# A Nanobody Against a Bacterial dUTPase: Side Chains at a Helix, a Loop and a Strand

A leucine followed by two glycines marks the middle of this site, in a loop between an acid-bearing helix and a strand with an arginine. The target is a bacterial protein annotated as deoxyuridine 5'-triphosphate nucleotidohydrolase (dUTPase), an enzyme family that helps keep uracil out of DNA. The binder is a nanobody, a single antibody domain that reaches its target mainly through three loops, CDR1 to CDR3.

Target sequence: MEQKQVKLMDIALARSGDKGNGSNVGVIARSPEIYAFLDKELTAARVADHFSEIALGGVTRYDLPNLNAFNFLLEESLGGGGTETLITDAQGKVHGLALLHMEVNIDESLLSTIKHD

Starting nanobody: QVQLQESGGGLVQAGGSLRLSCAASGRTSSIYKMGWFRQAPGKEREFVAAIHMKRGSTNYADSVKGRFTISRDNAKNTVYLQMNSLKPEDTAVYYCAANAPENKYVVQRYWGQGTQVTVSS

In silico complex, binder last:
Amino acid sequence: MEQKQVKLMDIALARSGDKGNGSNVGVIARSPEIYAFLDKELTAARVADHFSEIALGGVTRYDLPNLNAFNFLLEESLGGGGTETLITDAQGKVHGLALLHMEVNIDESLLSTIKHD
Amino acid sequence: QVQLQESGGGLVQAGGSLRLSCAASGRTSSIYKMGWFRQAPGKEREFVAAIHMKRGSTNYADSVKGRFTISRDNAKNTVYLQMNSLKPEDTAVYYCAANAPENKYVVQRYWGQGTQVTVSS
């Protein structure tokens, strides 16, 4: 099977999932087959490494299989708690866009599962 | 599963230098990033510097760029913060931090106990 390097935006959508208690990034796979691929590839460590050049804290991945989606809680690297949460809401949207630039290698056959129209 | 021990804090005059050390023990092979945060009295904890343990890339807060240097010694599982041209506003408790994956769902951050740095004018 041919592997192709793509950006996450080619195979998923990003959403801010923030409810006011931290930076959340939602990732919605463009097909159930892509979801199964990302279940294996889009680990908390992979996301943390993608942001490793900025001062982020821990990362927790939550699965939303009924939506073909994942939600990542990104702990901010700033101390002091709640005041930084307001700034984090804006950063959460920026982190979602930055995550979509992640490059992954995917079986070319999985790209055909994405509905073009 | 990871313990961090800071050392090297103390009292120093403005313009002086200090070198902080942070030694990691426990399950250190999974640590991919280490760094420093600080907290001054009455202020929130703030990022200072970080280093990627494998790639060696560094990142600094704007307030310390050009004065502080983070480095690593992977054989000792230790990171250092060389602090030059110290100012009174650098006075804080400095905390070491490390990031390590626990599983595919979680990357955990670990904290040290902190070391006091006091810069007198």

Each chain is numbered sequentially from its first residue, not by an antibody scheme. The leucine is target L56; the helix offers D49, S52 and E53, and the strand R61. Every structure and every outcome here was computed, not measured. Each variant is compared with the parent, meaning the best design up to that point.

## Y32W, R55M, V106G and R109F

In the starting nanobody, R55 in CDR2 formed salt bridges with target D49 and E53. In CDR3, R109 hydrogen-bonded to the backbone of L56 and lay against G57, while V106 grazed the strand. Y32 in CDR1 touched A48 only lightly. With all four swaps, computed binding went down sharply, and the parent stayed. The model could not place the variant reliably, so no new contacts can be described. Methionine has no charge to offer D49 and E53, which may be part of the cost.

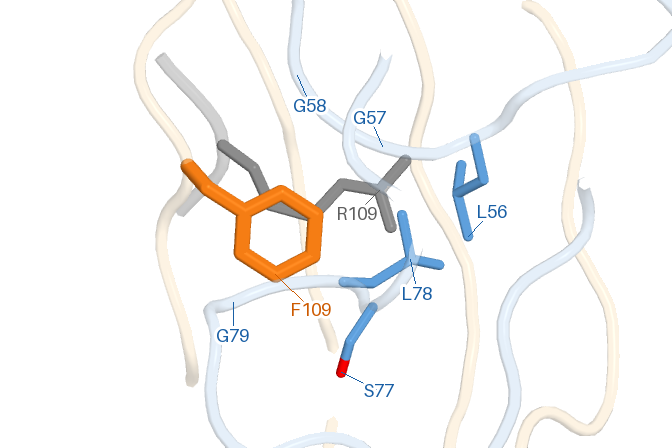
Close-up of R109F near target L56, G57 and L78, with the old side chain gray, the new one orange and the target's residues blue. Each close-up shows one of several predicted models, with close polar atoms joined by dashes; some don't hold up in repeat predictions, and the text doesn't count them.

## Y105E, V106A, V107Y and R109K

These swaps all fell in CDR3. Y105 paired backbone to backbone with target R61 and also contacted D63. V107 sat on A44, A45 and A48 and paired through its backbone with V59. V106 made only slight contact, and R109 held the L56 loop. The combination was strongly disfavored by the calculation, and the parent was kept. Again no dependable pose emerged. Tyrosine is much larger than valine and may not fit against the three alanines.

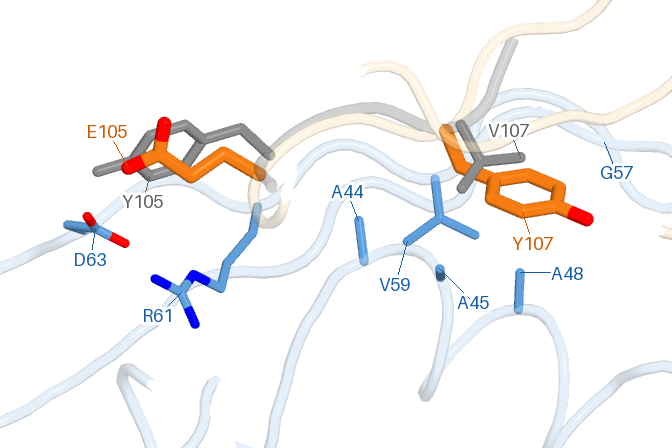
Close-up of V107Y and Y105E near target A44, A45, A48, V59, R61 and D63.

## K33R and Y105W

K33 in CDR1 hydrogen-bonded to the backbone of target S52 and rested on that residue. Y105 was still paired with R61 and bonded to D63. Here predicted affinity was essentially unchanged, so the parent remained in place. R33 reached the backbone of both S52 and A55 and touched L56. W105 kept the R61 pairing and the D63 hydrogen bond but no longer packed against D63. A larger aromatic ring brought no visible advantage.

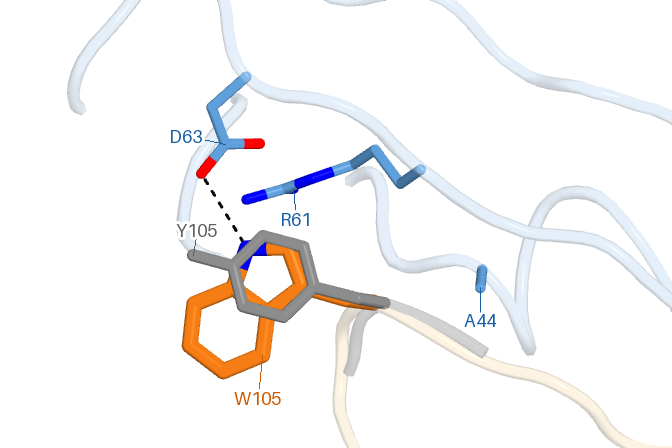
Close-up of Y105W near target A44, R61 and D63.

## Y32R, S57A, N59D and K104Y

K104 in CDR3 formed a salt bridge with target D39, lay against T43 and paired through its backbone with A44, despite having the like-charged R61 nearby. In CDR2, S57 hydrogen-bonded to E53 and N59 brushed E53 and I54. Y32 had only its light touch on A48. The modelled interface deteriorated badly, leaving the parent unchanged. No pose could be trusted, but an uncharged tyrosine cannot replace lysine's salt bridge with D39, a plausible loss.

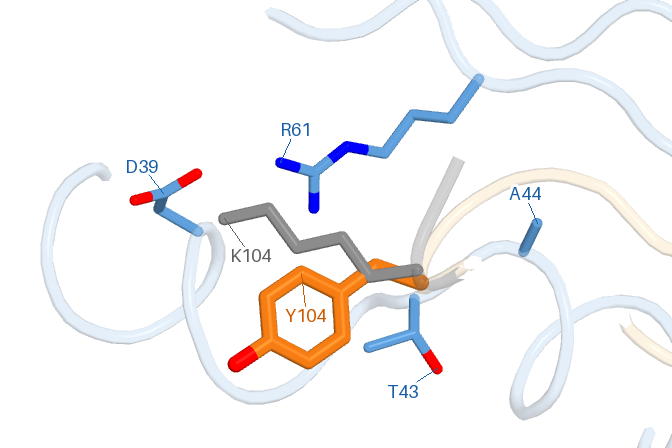
Close-up of K104Y, laid onto the earlier design's pose, near target D39, T43, A44 and R61.

## Y32R, K33D, R55Y and R109N

Three of these positions carried positive charge: K33 at target S52, R55 at D49 and E53, and R109 at L56 and G57. The fourth, Y32, was peripheral. This variant was predicted to bind far worse, and the parent held. Its placement was too uncertain to read contacts from. The swaps removed three positive charges and added one, a poor exchange beside an acidic helix and a likely contributor.

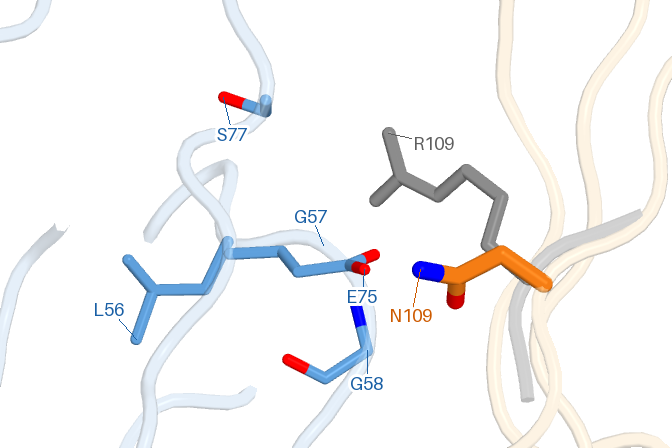
Close-up of R109N, laid onto the earlier design's pose, near target L56, G57, E75 and S77.

## Y32H and R109Y

Y32 still made only slight contact with target A48, while R109 bonded to the L56 backbone and covered G57. Predicted affinity was lower with the pair of swaps, though the drop was less severe than in the variant before, and the parent was retained. The modelled position was not reliable. Losing arginine's positive charge is one possible cause, but the two swaps cannot be separated.

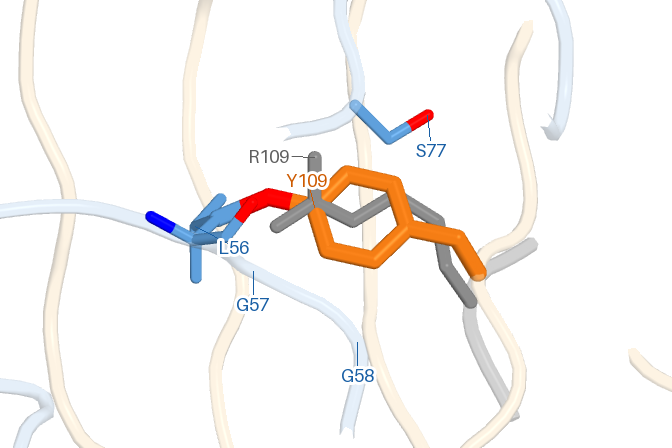
Close-up of R109Y near target L56, G57, G58 and S77.

## Y32K, K33R, Y105S and Q108K

Y32 and K33 met the target's helix, and Y105 met R61 and D63. Q108 had no steady contact. Computed binding went up, and this variant became the new parent.

R33 now formed a salt bridge with target D49, bonded to S52 through both its side chain and backbone, and touched L56. S105 gave up D63 but kept the backbone pairing with R61. K32 only grazed A45 and D49, and K108 touched nothing steadily. Elsewhere, the binder's A50 settled on L56, while R55 lost D49 and R109 lost its bond to the L56 backbone. Arginine's charge near D49 may have helped, but K33R had also been present in the variant that changed nothing, so it cannot take the credit alone.

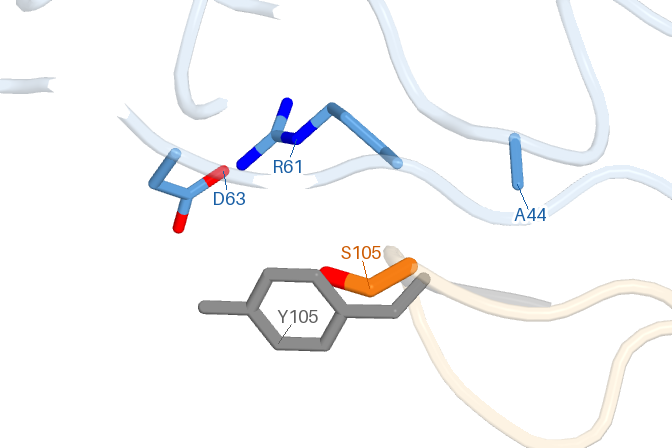
Close-up of Y105S near target A44, R61 and D63.

## R33K and N99F

R33 held target D49, S52 and L56 as just described, and N99 in CDR3 leaned on L56. Reversing the first and enlarging the second was heavily disfavored by the calculation, so the parent carried on. K33 kept D49 and the S52 side chain but lost the S52 backbone and L56. F99 moved to A48, and A50 came away from L56. The weakened grip on L56 is a reasonable suspect.

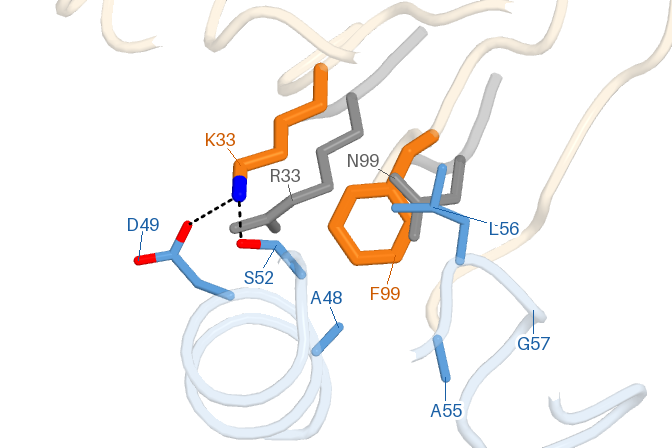
Close-up of R33K and N99F near target A48, D49, S52, L56 and G57.

## G35S, A97H, N99K and S105T

G35 in CDR1 and A97 in CDR3 each brushed target L56. N99 rested on the same leucine, and S105 paired with R61 through its backbone. The modelled interface came out worse, and the parent was not replaced. H97 gained a hydrogen bond to the L56 backbone, K99 bonded to the A55 backbone, and T105 kept its pairing while packing on R61. S35 had no steady contact, and A50 lost L56. These gains do not explain the decline; a shift in the whole pose may matter more.

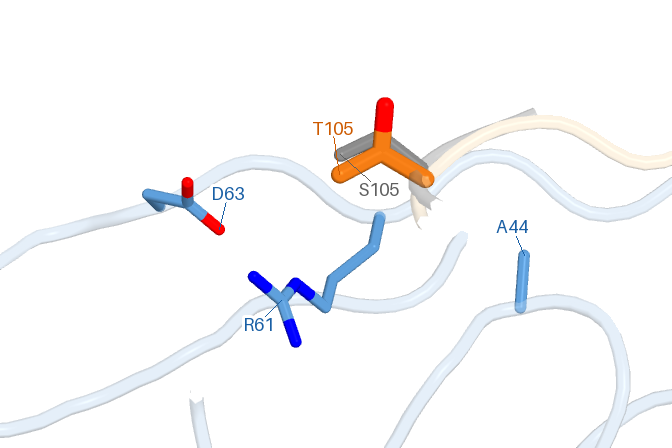
Close-up of S105T near target A44, R61 and D63.

## N99Y and R109Y

In the parent, N99 lay on target L56, and R109 covered L56 and G57 while forming a salt bridge with E76. Two tyrosines here sent computed binding down by a large margin, and the parent survived. No convincing pose was found. Tyrosine is uncharged and cannot replace the salt bridge with E76, which may account for some of the loss.

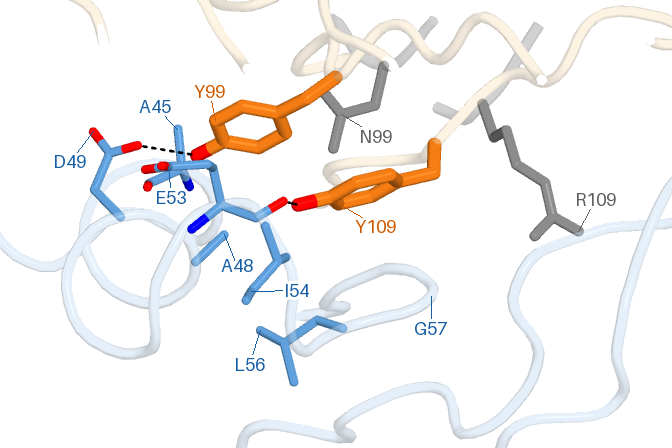
Close-up of R109Y and N99Y near target A48, D49, E53, L56 and G57.

## G35H, K104P, V107A and R109Y

K104 bridged target D39, V107 covered A44 and A45, R109 bridged E76, and G35 barely met L56. Together the swaps were predicted to bind far worse, and the parent stood.

P104 kept T43 and the backbone link to A44 but not D39. A107 retained its predecessor's contacts. Y109 spread over A55, L56, G57 and G58, and H35 only skimmed S52. The pose moved, N59 gained a bond to E53, and A50 and N99 both left L56. Two salt bridges had gone, and Y109's broader contact apparently did not compensate.

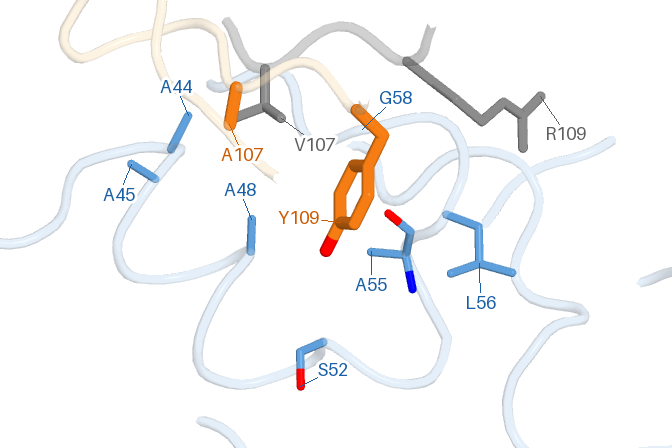
Close-up of V107A and R109Y near target A44, A45, A55, L56 and G58.

## N59Q and N99L

N59 hydrogen-bonded to the backbone of target E53 and packed there, while N99 sat on L56. With both swaps, the modelled interface improved, and the variant became the parent. Q59 made only light contact with S52, E53 and A55. L99 covered L56 and G57, and R109 regained the L56 backbone while bridging E75. Leucine's nonpolar side chain suits L56, though the gain belongs to the pair of swaps.

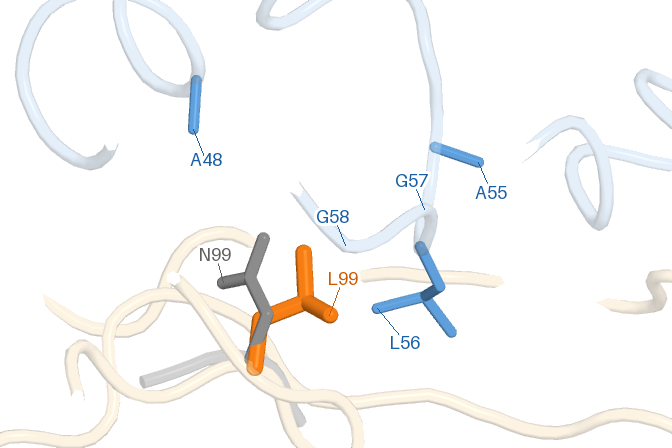
Close-up of N99L near target A48, A55, L56, G57 and G58.

## S105L and R109E

S105 paired with target R61 through its backbone, and R109 bonded to the L56 backbone and bridged E75. Predicted affinity fell, and the parent was kept. L105 preserved the pairing and packed on R61. E109 found S77, L78 and G57, and K32 bridged D49, while F47 reached G82. However, F37 and A50 both lost L56. Placing a negative charge near E75 is a likely penalty.

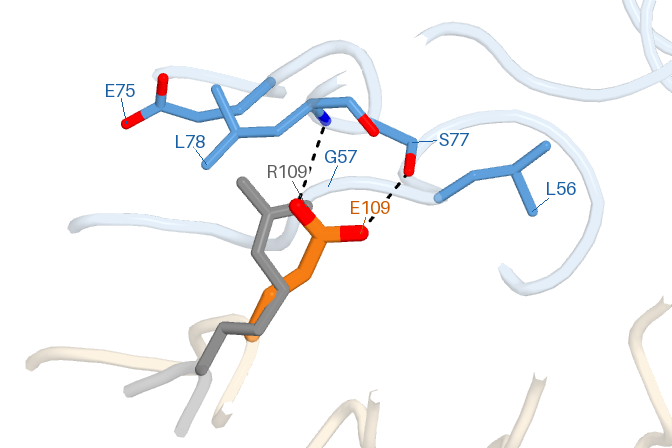
Close-up of R109E near target L56, G57, E75, S77 and L78.

## K32H, L99M, K104S and V107S

K32 grazed target D49, L99 covered L56 and G57, K104 bridged D39, and V107 packed on A44 and A45. The result was a steep fall in computed binding, with no change of parent. H32 moved onto A48, and M99 kept L99's contacts. S104 retained only its backbone link to A44, and S107 lost A45. R33 gained the A48 backbone and W111 gained L78, but R109 lost E75. Serine cannot supply the charge that K104 offered D39, one probable cost among several.

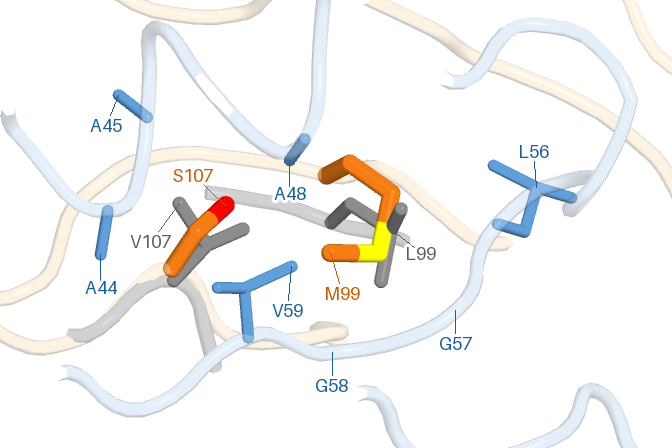
Close-up of V107S and L99M near target A44, A45, L56, G57 and V59.

## K32L and L99N

K32 still had only a slight contact with target D49, and L99 lay on L56 and G57. This pair was favored by the calculation and became the new parent. L32 lightly touched A45, A48 and D49. N99 hydrogen-bonded to the backbone of A55 and G57 while still resting on L56. R33 also gained the backbones of A48 and D49, and R109 packed on L56 but lost its bond to that residue's backbone. Asparagine's polar side chain can bond to the loop in a way leucine's cannot, which may have helped.

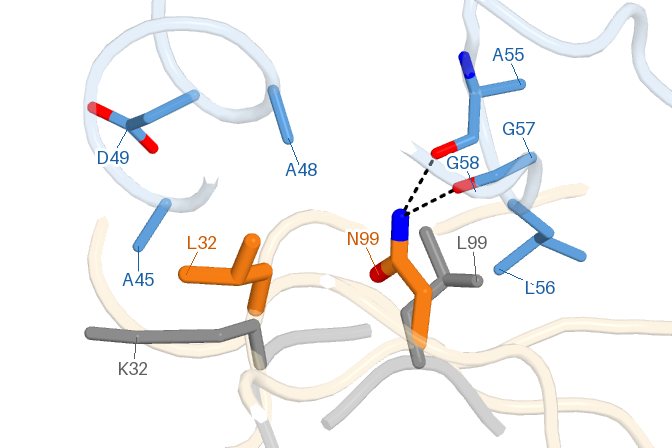
Close-up of L99N and K32L near target A45, A48, D49, A55, L56 and G57.

## L32P and G35V

L32 skimmed the target's helix at A45, A48 and D49, and G35 brushed L56. Predicted affinity was much lower after these swaps, and the parent remained. P32 grazed D49 alone, and V35 had no steady contact. The pose shifted: R33 lost its bonds to the A48, D49 and A55 backbones, though it packed on S52, and N99 and R109 each bonded to the L56 backbone. The loss of R33's network is the clearest visible explanation.

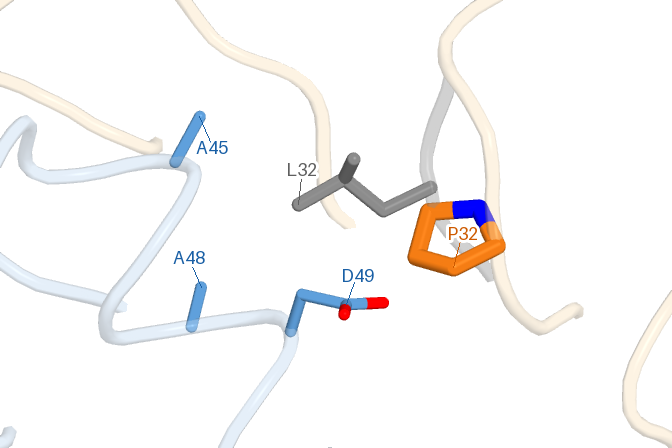
Close-up of L32P near target A45, A48 and D49.

## R55I, A98P, P101L and K104P

R55 again bridged target D49, K104 bridged D39, P101 packed on A45, and A98 brushed L56. The calculation put this variant far below the parent, which was not displaced. None of the four new residues kept a steady contact, the pose moved, and R33 lost the A48, D49 and A55 backbones. Removing two positive charges that faced acids probably contributed.

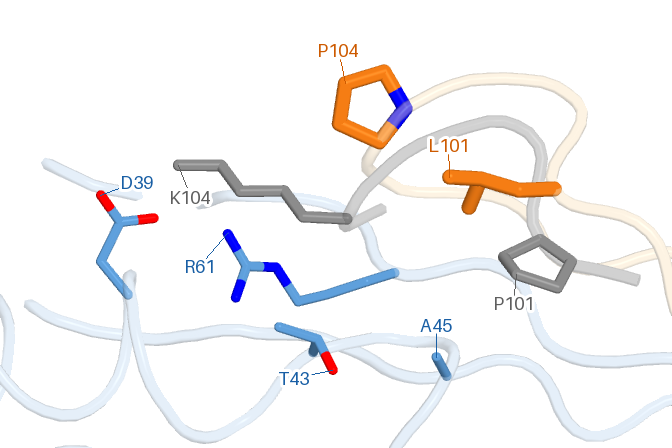
Close-up of K104P and P101L near target D39, T43, A45 and R61.

## The Final Design

The best design overall is the parent that came from K32L and L99N. It differs from the start by Y32L, K33R, N59Q, Y105S and Q108K, with N99 restored. Its predicted binding is far better than the starting nanobody's, and its modelled interface is confident.

Final nanobody: QVQLQESGGGLVQAGGSLRLSCAASGRTSSILRMGWFRQAPGKEREFVAAIHMKRGSTQYADSVKGRFTISRDNAKNTVYLQMNSLKPEDTAVYYCAANAPENKSVVKRYWGQGTQVTVSS

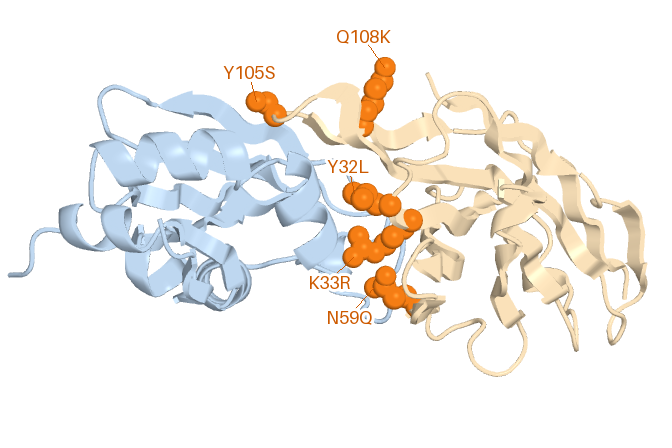
The whole final complex, with the target pale blue, the binder pale orange and the side chains that differ from the start shown as orange spheres.

## What This Target Wants From a Binder

The predictions favor positive charge opposite the target's acids. K104 faces D39 and R55 faces D49; every variant that replaced either was far worse, though always alongside other swaps. At position 33, arginine is favored for its reach along the backbones of A48, D49 and A55, but its effect was never isolated.

The L56 loop calls for a mixed surface. R109 is best kept: phenylalanine, lysine, asparagine, tyrosine and glutamate all appeared only in losing combinations. Position 99 is less settled, since leucine and asparagine each featured in an improvement, one through nonpolar contact and the other through hydrogen bonds to the loop. Bulky aromatics there fared badly in company. F37, F47 and A50 add nonpolar contact with L56.

Against A44, A45 and A48, a medium-sized nonpolar residue such as V107 is favored; tyrosine, alanine and serine all came in poor combinations. At position 105, the backbone pairing with R61 persisted with several side chains, and small, polar serine was part of a gain. Position 32 touches the target lightly, and leucine there accompanied an improvement.

What to avoid, as far as the predictions show, is stripping positive charge from 55, 104 or 109, adding acids near the target's own, and crowding the alanine patch. Because swaps were made in groups, these remain leanings, not proofs.